Designing a minibinder against serine acetyltransferase

The target is serine acetyltransferase from Bacteroidota, possibly a single domain of it: MKEIICNIKSDLFRVTGQCGFFSFLKCLYSSPGFKFLFYFRLSQRYSRITPFGFFSYLFYKHCSIKYGFQIPLSVSLGKGLAFPHFGNIVINSKVSIGDNCNILHGVTLGNVKYGKNVGSPRIGNNVFIGPGSVIIGGINVGNNTLIVANSFVNVNVPDNCIAIGNPCKIISSSISANVHMINNLSDFKQC

The starting minibinder is: SLKEEFFELAREMKDDDLKFIVYAGYEVARYVEDSDSDFKEELKEQLRELLRRFREIYRRKKNQ

Folding the sequences together gives this model.
């Protein structure tokens, strides 16, 4: 119970800078990304054999199809995930994503079945994933990283780096990925 | 109505963060009450049980 509430409040904070009930209601009807996350998290917590769980799942699927969030319930999503823009987001079932991340539109987090990096990406905390980026394989994307728009990432990305281009280049950065995000969880003290 | 009971509980909770989950109960109850499902009354009964559980959780918090 406390964990799901913390996740919901964290997600709300990332969109609004607040965690009050009025902000929740406004956000639930005005933010496709938040609405999707709300029902995604309910669908993970509550069994589909109950009416509450079943209809939460239907609402999650409705948002998934309507807004283009192809994110299976098996995906591990940390708290305070933000989708600043919706559409064409595809995440493989075995992906994990840490806290305080941004995932922009047109992002693919994909599985690789053969070759060097078999598996699905593990995304750290405080990661900004720019629009149109493709991240594939059993790689680690470290904490405080920036994945630049339209990048193709199939190698490990160390902490505090920028990944850019196709083929991907890794550049060390002294600037935290947080500067590219708003309402960072470092300012959120209720969890 | 059942949806009104969920909404009233969410309002009573003021600063209790459980209200976010209880509000989802309102949305589900509204959808069920507006439906023409042959299983409508069975679904409503299961949602009433959920409402009782939320009230019990809230009551325990108030007594601490």
């Amino acid at each position: 119970m406390k964990e799901i509430i913390c996740n919901i409040k964290s997600d709300l904070f990332r969109v609004t800078g607040q965690c009050g009930f009025f902000s929740f209601l406004k956000c639930l009807y005005s933010s496709p990304g938040f609405k999707f996350l709300f029902y995604f998290r309910l669908s993970q917590r509550y069994s589909r054999i109950t009416p509450f769980g079943f209809f939460s799942y239907l609402f999650y699927k409705h948002c998934s199809i309507k807004y283009g969030f192809q994110i299976p319930l098996s995906v591990s999503l940390g708290k305070g995930l933000a989708f600043p823009h919706f559409g064409n987001i595809v995440i493989n079932s075995k992906v994990s994503i840490g806290d305080n991340c941004n995932i922009l539109h047109g992002v693919t987090l994909g599985n690789v079945k053969y070759g060097k990096n078999v598996g699905s990406p593990r995304i750290g905390n405080n990661v900004f994933i720019g629009p149109g980026s493709v991240i594939i394989g059993g790689i680690n994307v470290g904490n405080n990283t920036l994945i630049v728009a339209n990048s193709f990432v199939n190698v490990n990305v160390p902490d505090n780096c920028i990944a850019i281009g196709n083929p991907c280049k890794i550049i060390s950065s002294s600037i935290s990925a947080n500067v590219h995000m708003i309402n960072n969880l470092s300012d959120f003290k209720q969890c | 109505s059942l949806k009104e009971e969920f909404f009233e509980l969410a309002r009573e909770m003021k600063d209790d963060d459980l209200k976010f989950i209880v509000y989802a109960g309102y949305e589900v109850a509204r959808y069920v009450e507006d439906s023409d499902s042959d299983f409508k009354e069975e679904l409503k009964e299961q949602l009433r049980e959920l409402l009782r559980r939320f009230r019990e959780i809230y009551r325990r918090k108030k007594n601490q």

Every structure and every effect on binding described here is computed rather than measured.

What happens when Leu43 goes to Phe and Leu50 to Met, both on the binder's third helix? The mutant ranks higher than the start and becomes the running best. The partners stay the same: position 43 lies against the target's Pro51 and Phe55, and position 50 against its Phe52. A broader ring and a flexible methionine may fit this aromatic patch more closely, though neither can be credited alone.

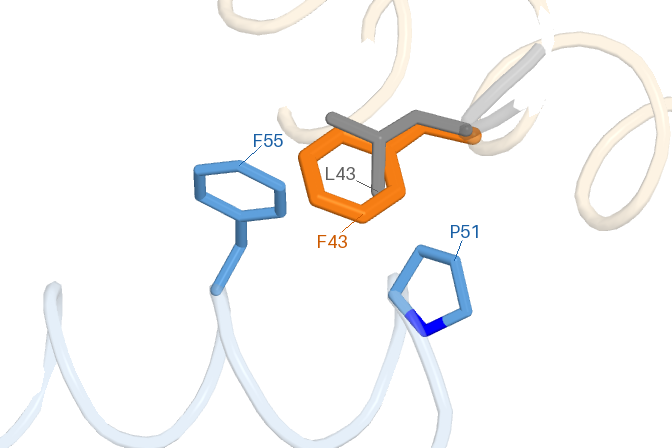
Leu43 to Phe beside target Pro51 and Phe55, with the old side chain gray, the new one orange and target residues blue. Throughout, dashed lines are the polar contacts of just the one model drawn; only those that persist from model to model count as bonds in the text.

Suppose the binder takes Glu27 to Ala on its second helix, with Gln46 to Asn and Leu47 to Asn on its third? Computed binding goes down sharply. Glu27 only grazes the target's Tyr39 and Phe59, while Gln46 and Leu47 rest on its Pro51. The mutant cannot be placed reliably, so it is only an inference that short, polar asparagines cover the nonpolar proline ring poorly.

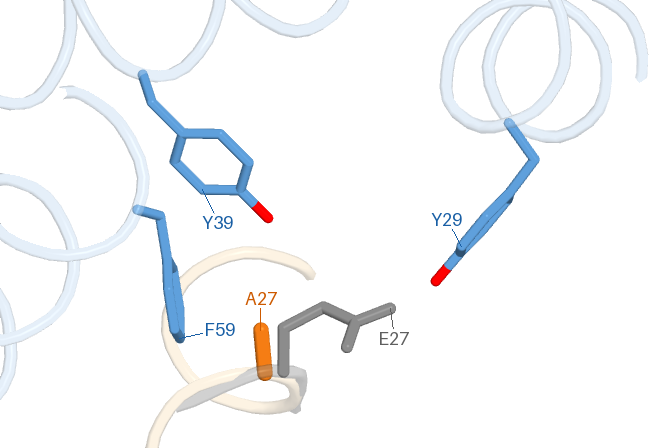
Glu27 to Ala, overlaid on the earlier design's pose, with target Tyr29, Tyr39 and Phe59.

What about the binder's Gln46 to Met alone? This mutant ranks far lower than the running best. Glutamine lies on the target's Pro51, whereas with methionine no trustworthy arrangement of the complex emerges. A nonpolar chain would seem a reasonable neighbour for proline, so the contacts do not explain the loss.

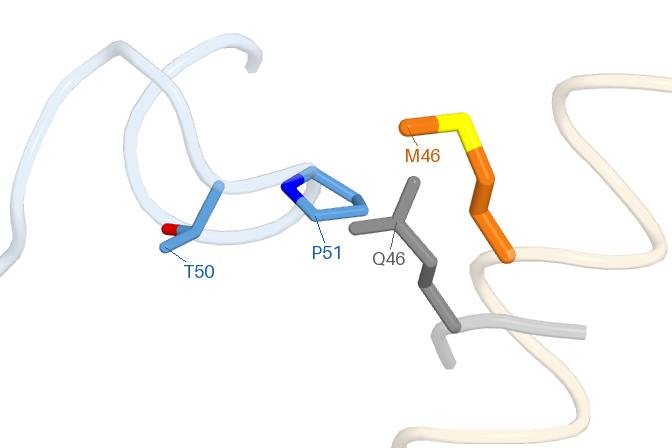
Gln46 to Met near target Thr50 and Pro51.

How does the binder fare with Ala24 to Val, Glu27 to Met and Gln46 to Asn? It comes out far behind in the prediction, with its position on the target uncertain. In the running best, Ala24 nestles against the target's Phe38 and Phe52, where a branched valine might not fit. Changing Gln46 over the target's Pro51, or the lightly engaged Glu27, could also contribute.

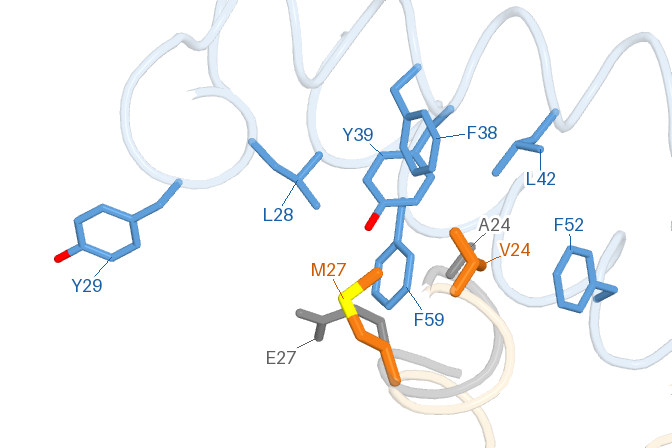
Ala24 to Val and Glu27 to Met among target residues including Tyr29, Phe38, Phe52 and Phe59.

What follows from Leu18 to Met and Tyr23 to Phe on the binder's second helix? The mutant is inferior by the score. Phe23 keeps the tyrosine's target partners, Phe21, Phe24, Leu25 and Leu28, and the binder's Phe39 gains the target's Phe55. However, Leu18 covers the target's Met1 and Ile5, while Met18 merely brushes Ile5. That thinner packing is a plausible cause, though it is not isolated.

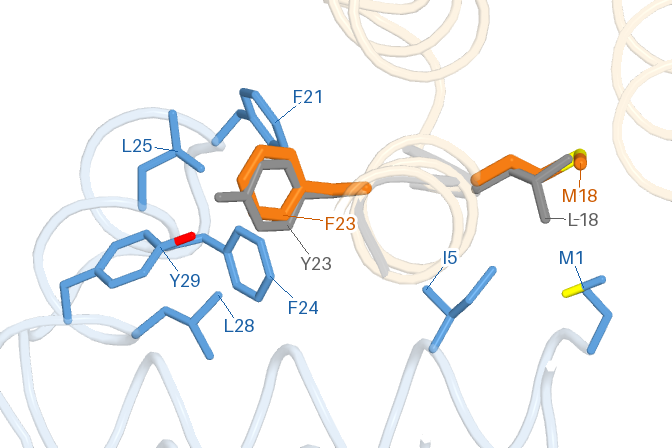
Tyr23 to Phe and Leu18 to Met with target Met1, Ile5, Phe21, Phe24, Leu25 and Leu28.

And if the binder's Leu18 goes to Phe? Computed binding is about unchanged, so leucine stays. The ring meets the same target residues, Met1 and Ile5, while the binder's Ile21 loses the target's Phe52. This spot seems to accept a larger hydrophobic group without rewarding it.

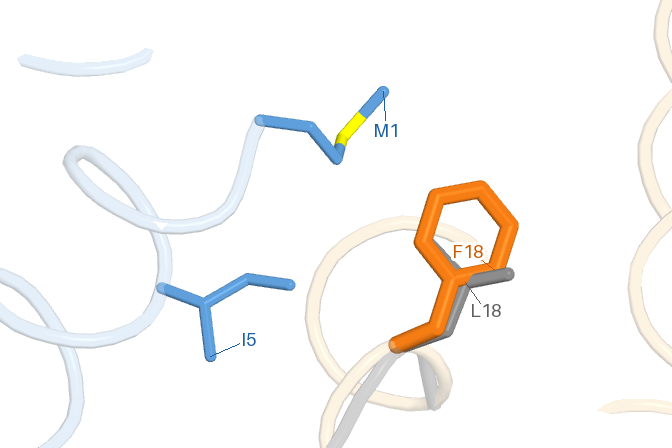
Leu18 to Phe beside target Met1 and Ile5.

Where does the binder land with Leu18 to Met and Ile21 to Leu? It ranks lower. Met18 again gives up the target's Met1 and only skims Ile5. Position 21, about a helical turn along, leaves the target's Tyr46 and Phe52 for its Met1, Ile4 and Ile5. Methionine at 18 is again a suspect, although the shift at 21 may matter too.

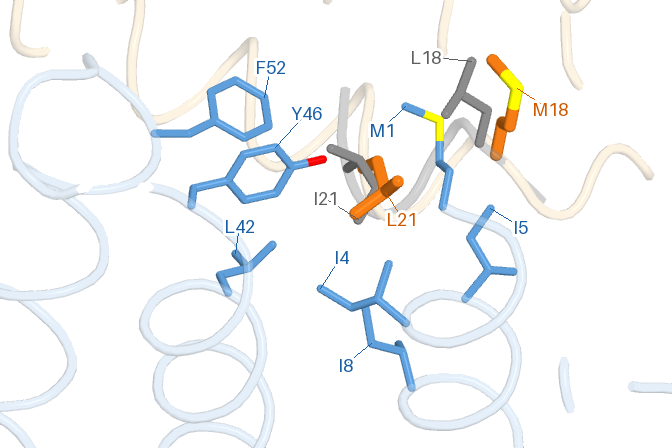
Ile21 to Leu and Leu18 to Met with target Met1, Ile4, Ile5, Tyr46 and Phe52.

What if Leu18 to Met is paired with Gly25 to Leu, also on the binder's second helix? Computed binding goes down steeply, and the mutant has no dependable placement. Gly25 sits just within reach of the target's Phe52. Since glycine has no side chain, a leucine here may fill space that the ring needs, adding to any cost of Met18.

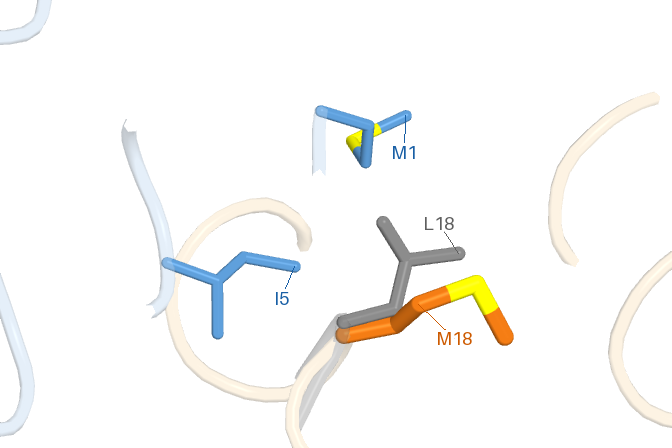
Leu18 to Met near target Met1 and Ile5.

How do Lys19 to Gln and Phe20 to Ile affect the binder? The mutant comes out roughly level, and neither substitution is kept. Gln19 lies on the target's Phe21 as lysine does. Ile20 retains the target's Ile8, Lys9 and Phe24 and adds Phe38. Elsewhere, the binder's Ile21 and Val28 gain packing while its Asp17, Tyr23 and Ala24 lose some, so the changes may cancel.

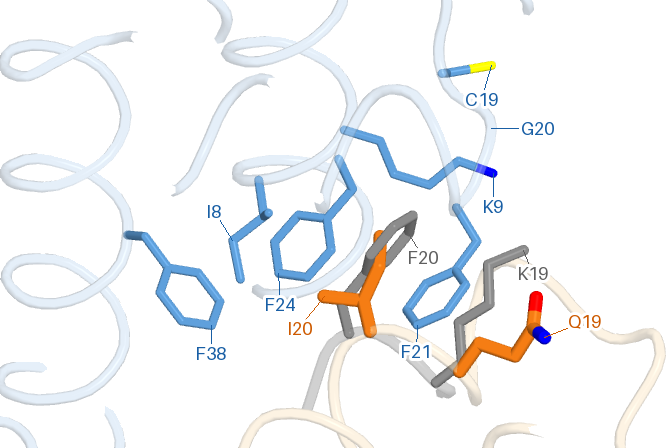
Phe20 to Ile and Lys19 to Gln with target Ile8, Lys9, Phe21, Phe24 and Phe38.

What comes of Val28 to Ala on the binder's second helix and Leu47 to Ile on its third? Computed binding goes up, and both join the running best. Ala28 keeps the target's Phe55 but releases Phe52, while position 47 moves from the target's Pro51 to Phe55. Among other shifts, the binder's Phe43 trades the target's Pro51 for Phe54, and the binder's Met50 picks up that proline. The benefit may lie in how the helices resettle around this patch.

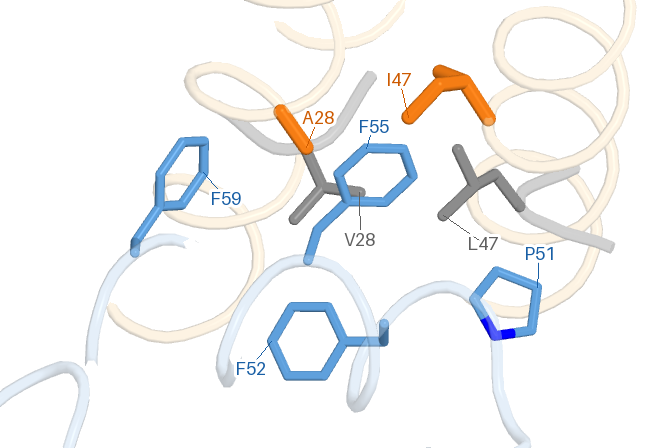
Val28 to Ala and Leu47 to Ile with target Pro51, Phe52, Phe55 and Phe59.

Suppose the binder's Tyr23 goes to Arg and its Phe43 to Gly? The mutant is greatly inferior by the score, and no convincing complex is predicted. Tyr23 lies among the target's Phe21, Phe24, Leu25 and Leu28, and Phe43 against its Phe54 and Phe55. Bringing a charge to one oily patch and removing a ring from the other probably undermines both.

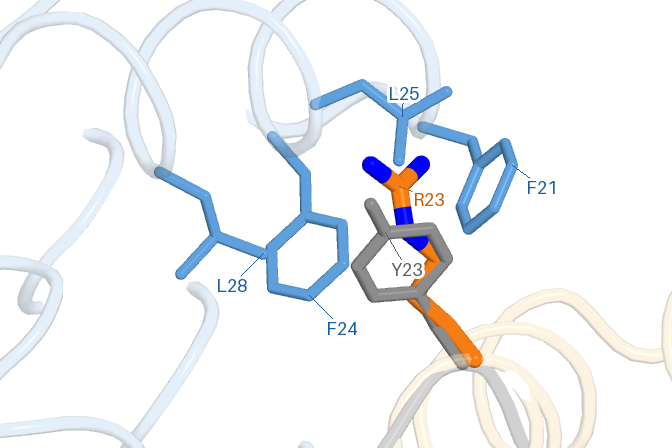
Tyr23 to Arg, overlaid on the earlier design's pose, with target Phe21, Phe24, Leu25 and Leu28.

What does Gln46 to Met do in the present binder? It comes out ahead in the prediction and is carried forward. Glutamine meets the target's Pro51, but methionine extends over Phe54 and Phe55 as well, plausibly burying more nonpolar surface. The binder's Asp17 also regains packing against the target's Lys9. The same substitution ranks far lower before Ala28 and Ile47 arrive, so its value depends on its neighbours.

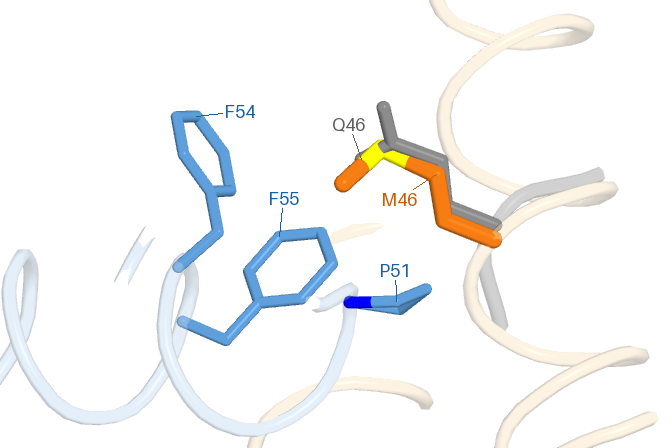
Gln46 to Met beside target Pro51, Phe54 and Phe55.

And taking the binder's Ile47 back to Leu? The mutant ranks far lower, so isoleucine stays. Both isomers touch the target's Phe55, and the contacts offer no explanation. Leucine serves in earlier running bests, which suggests that the position of the branch matters in the current packing.

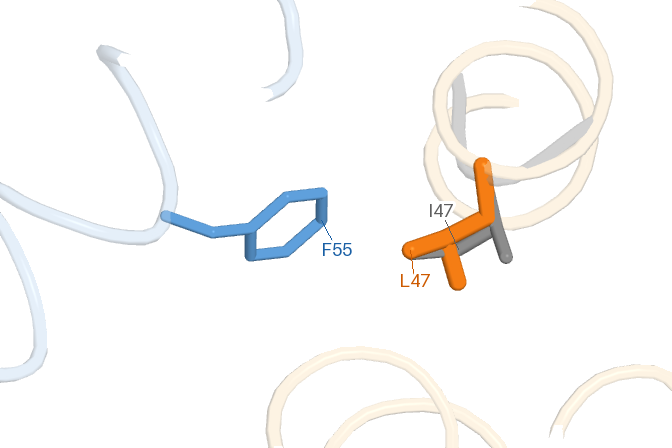
Ile47 to Leu beside target Phe55.

What happens with Ile21 to Leu, Tyr23 to Phe and Ala28 to Met, all on the binder's second helix? The mutant is superior by the score and becomes the running best. Where Ala28 reaches only the target's Phe55, Met28 spans Phe52, Phe55, Ser56 and Phe59. Phe23 keeps its packing but loses a hydrogen bond to the target's Tyr29. Leu21 exchanges the target's Ile5 and Phe52 for Met1, and the binder's Met50 loses the target's Phe55. A flexible methionine among the rings is an appealing explanation, but no mutant tests it separately.

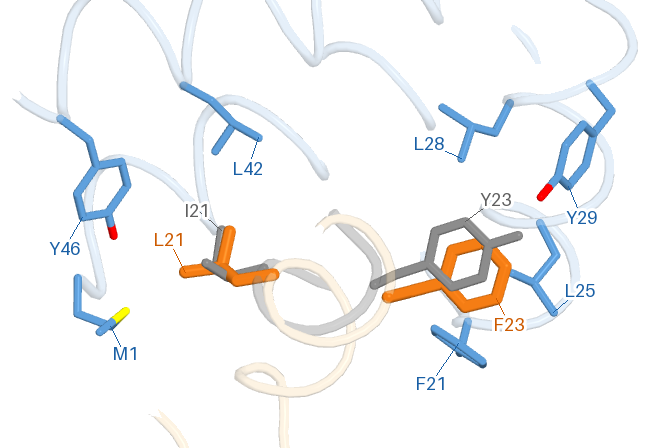
Tyr23 to Phe and Ile21 to Leu with target Met1, Phe21, Leu25, Leu28 and Tyr29.

How does the binder respond to Asp17 to Tyr, Leu18 to Met and Phe23 to Leu? It comes out behind in the prediction. Tyr17 gives up a salt bridge to the target's Lys9, instead lying on its Met1, Ile4 and Ile5 and hydrogen bonding to its Tyr46, while the binder's Asp16 takes over the bridge. Met18 has no lasting contact, and Leu23 no longer reaches the target's Leu28 and Tyr29. Those losses may outweigh what tyrosine adds.

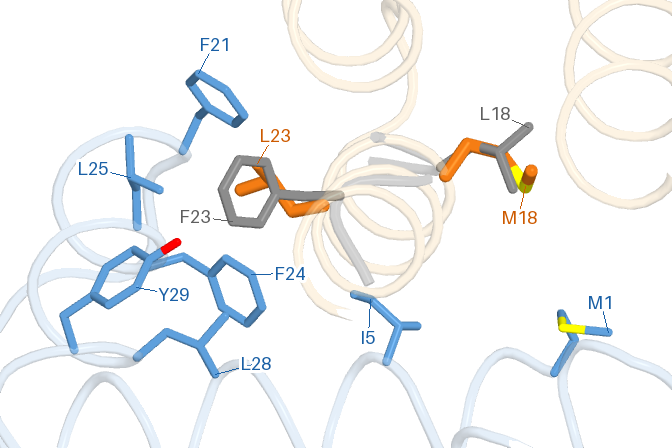
Phe23 to Leu and Leu18 to Met with target Met1, Ile5, Phe21, Phe24, Leu28 and Tyr29.

What about the binder's Lys19 to Gln by itself? It ranks about the same, and lysine stays. Either side chain rests against the target's Phe21, which suggests that the contact uses the carbon stem they share and has little need of the charge.

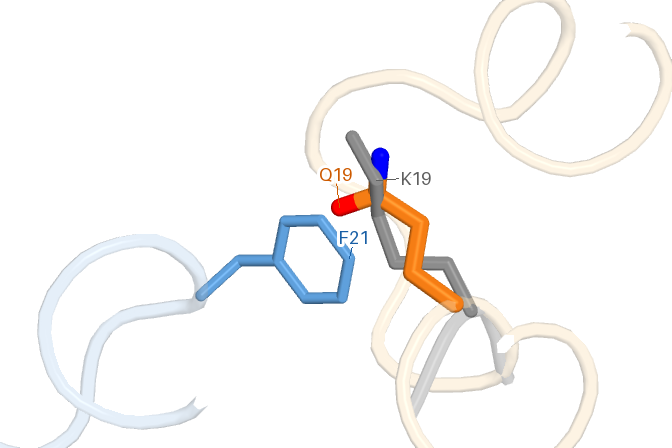
Lys19 to Gln beside target Phe21.

What if Phe20 goes to Lys on the binder's second helix and its own Phe54 to Val on the third? Computed binding goes down a long way, and the mutant's placement is unreliable. Phe20 lies against the target's Lys9, Phe21 and Phe24, so lysine would bring positive charge near both a like charge and nonpolar rings. Valine may also be too short to maintain the contact with the target's Phe52.

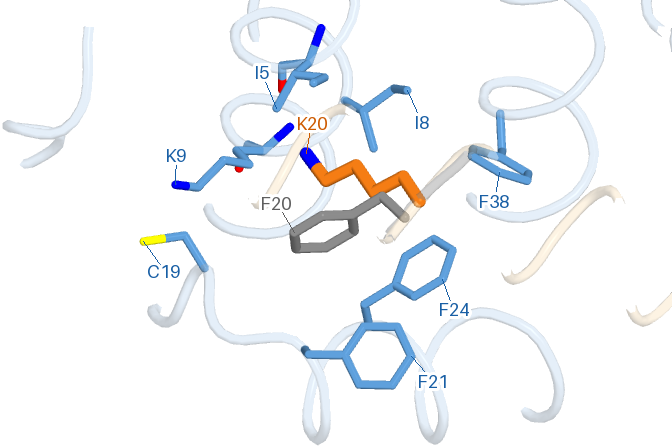
Phe20 to Lys, overlaid on the earlier design's pose, with target Lys9, Phe21, Phe24 and Phe38.

The best design overall carries Ile21 to Leu, Tyr23 to Phe, Val28 to Met, Leu43 to Phe, Gln46 to Met, Leu47 to Ile and Leu50 to Met. It ranks far higher than the start, and its interface is predicted with confidence.

Its sequence is: SLKEEFFELAREMKDDDLKFLVFAGYEMARYVEDSDSDFKEEFKEMIREMLRRFREIYRRKKNQ

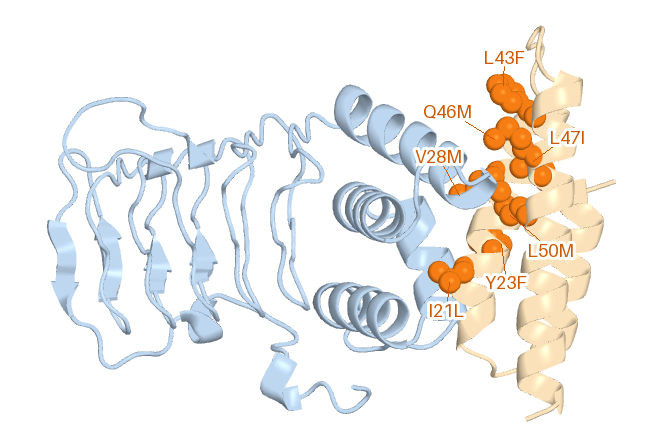
The whole final complex, with the target pale blue, the binder pale orange and side chains that differ from the start as orange spheres.

So what does this target want from a binder? The predictions favor closely fitted hydrophobic side chains along the second and third helices. The target's patch of Pro51, Phe52, Phe54, Phe55 and Phe59 is covered by binder methionines at 28, 46 and 50, phenylalanines at 43 and 54, and isoleucine at 47. Only Met46 and Ile47 are supported by single substitutions, and Met46 helps only in a suitable setting. Around the target's Phe21 and Phe24, the predictions favor an aromatic ring at binder position 23, with no apparent need for a hydroxyl, and a nonpolar residue at 20. Binder position 18 takes leucine or phenylalanine, 19 takes lysine or glutamine, and Asp17 supplies a salt bridge to the target's Lys9.

The predictions disfavor binders with positive charge at 20 or 23, added bulk at Ala24 or Gly25, asparagine at 46 or 47, small residues in place of the rings at 43 or 54, or methionine at 18, although each of these warnings comes from combined substitutions. Even exchanging isoleucine for leucine at 47 can sharply lower computed binding, so a side chain's shape deserves as much attention as its hydrophobicity.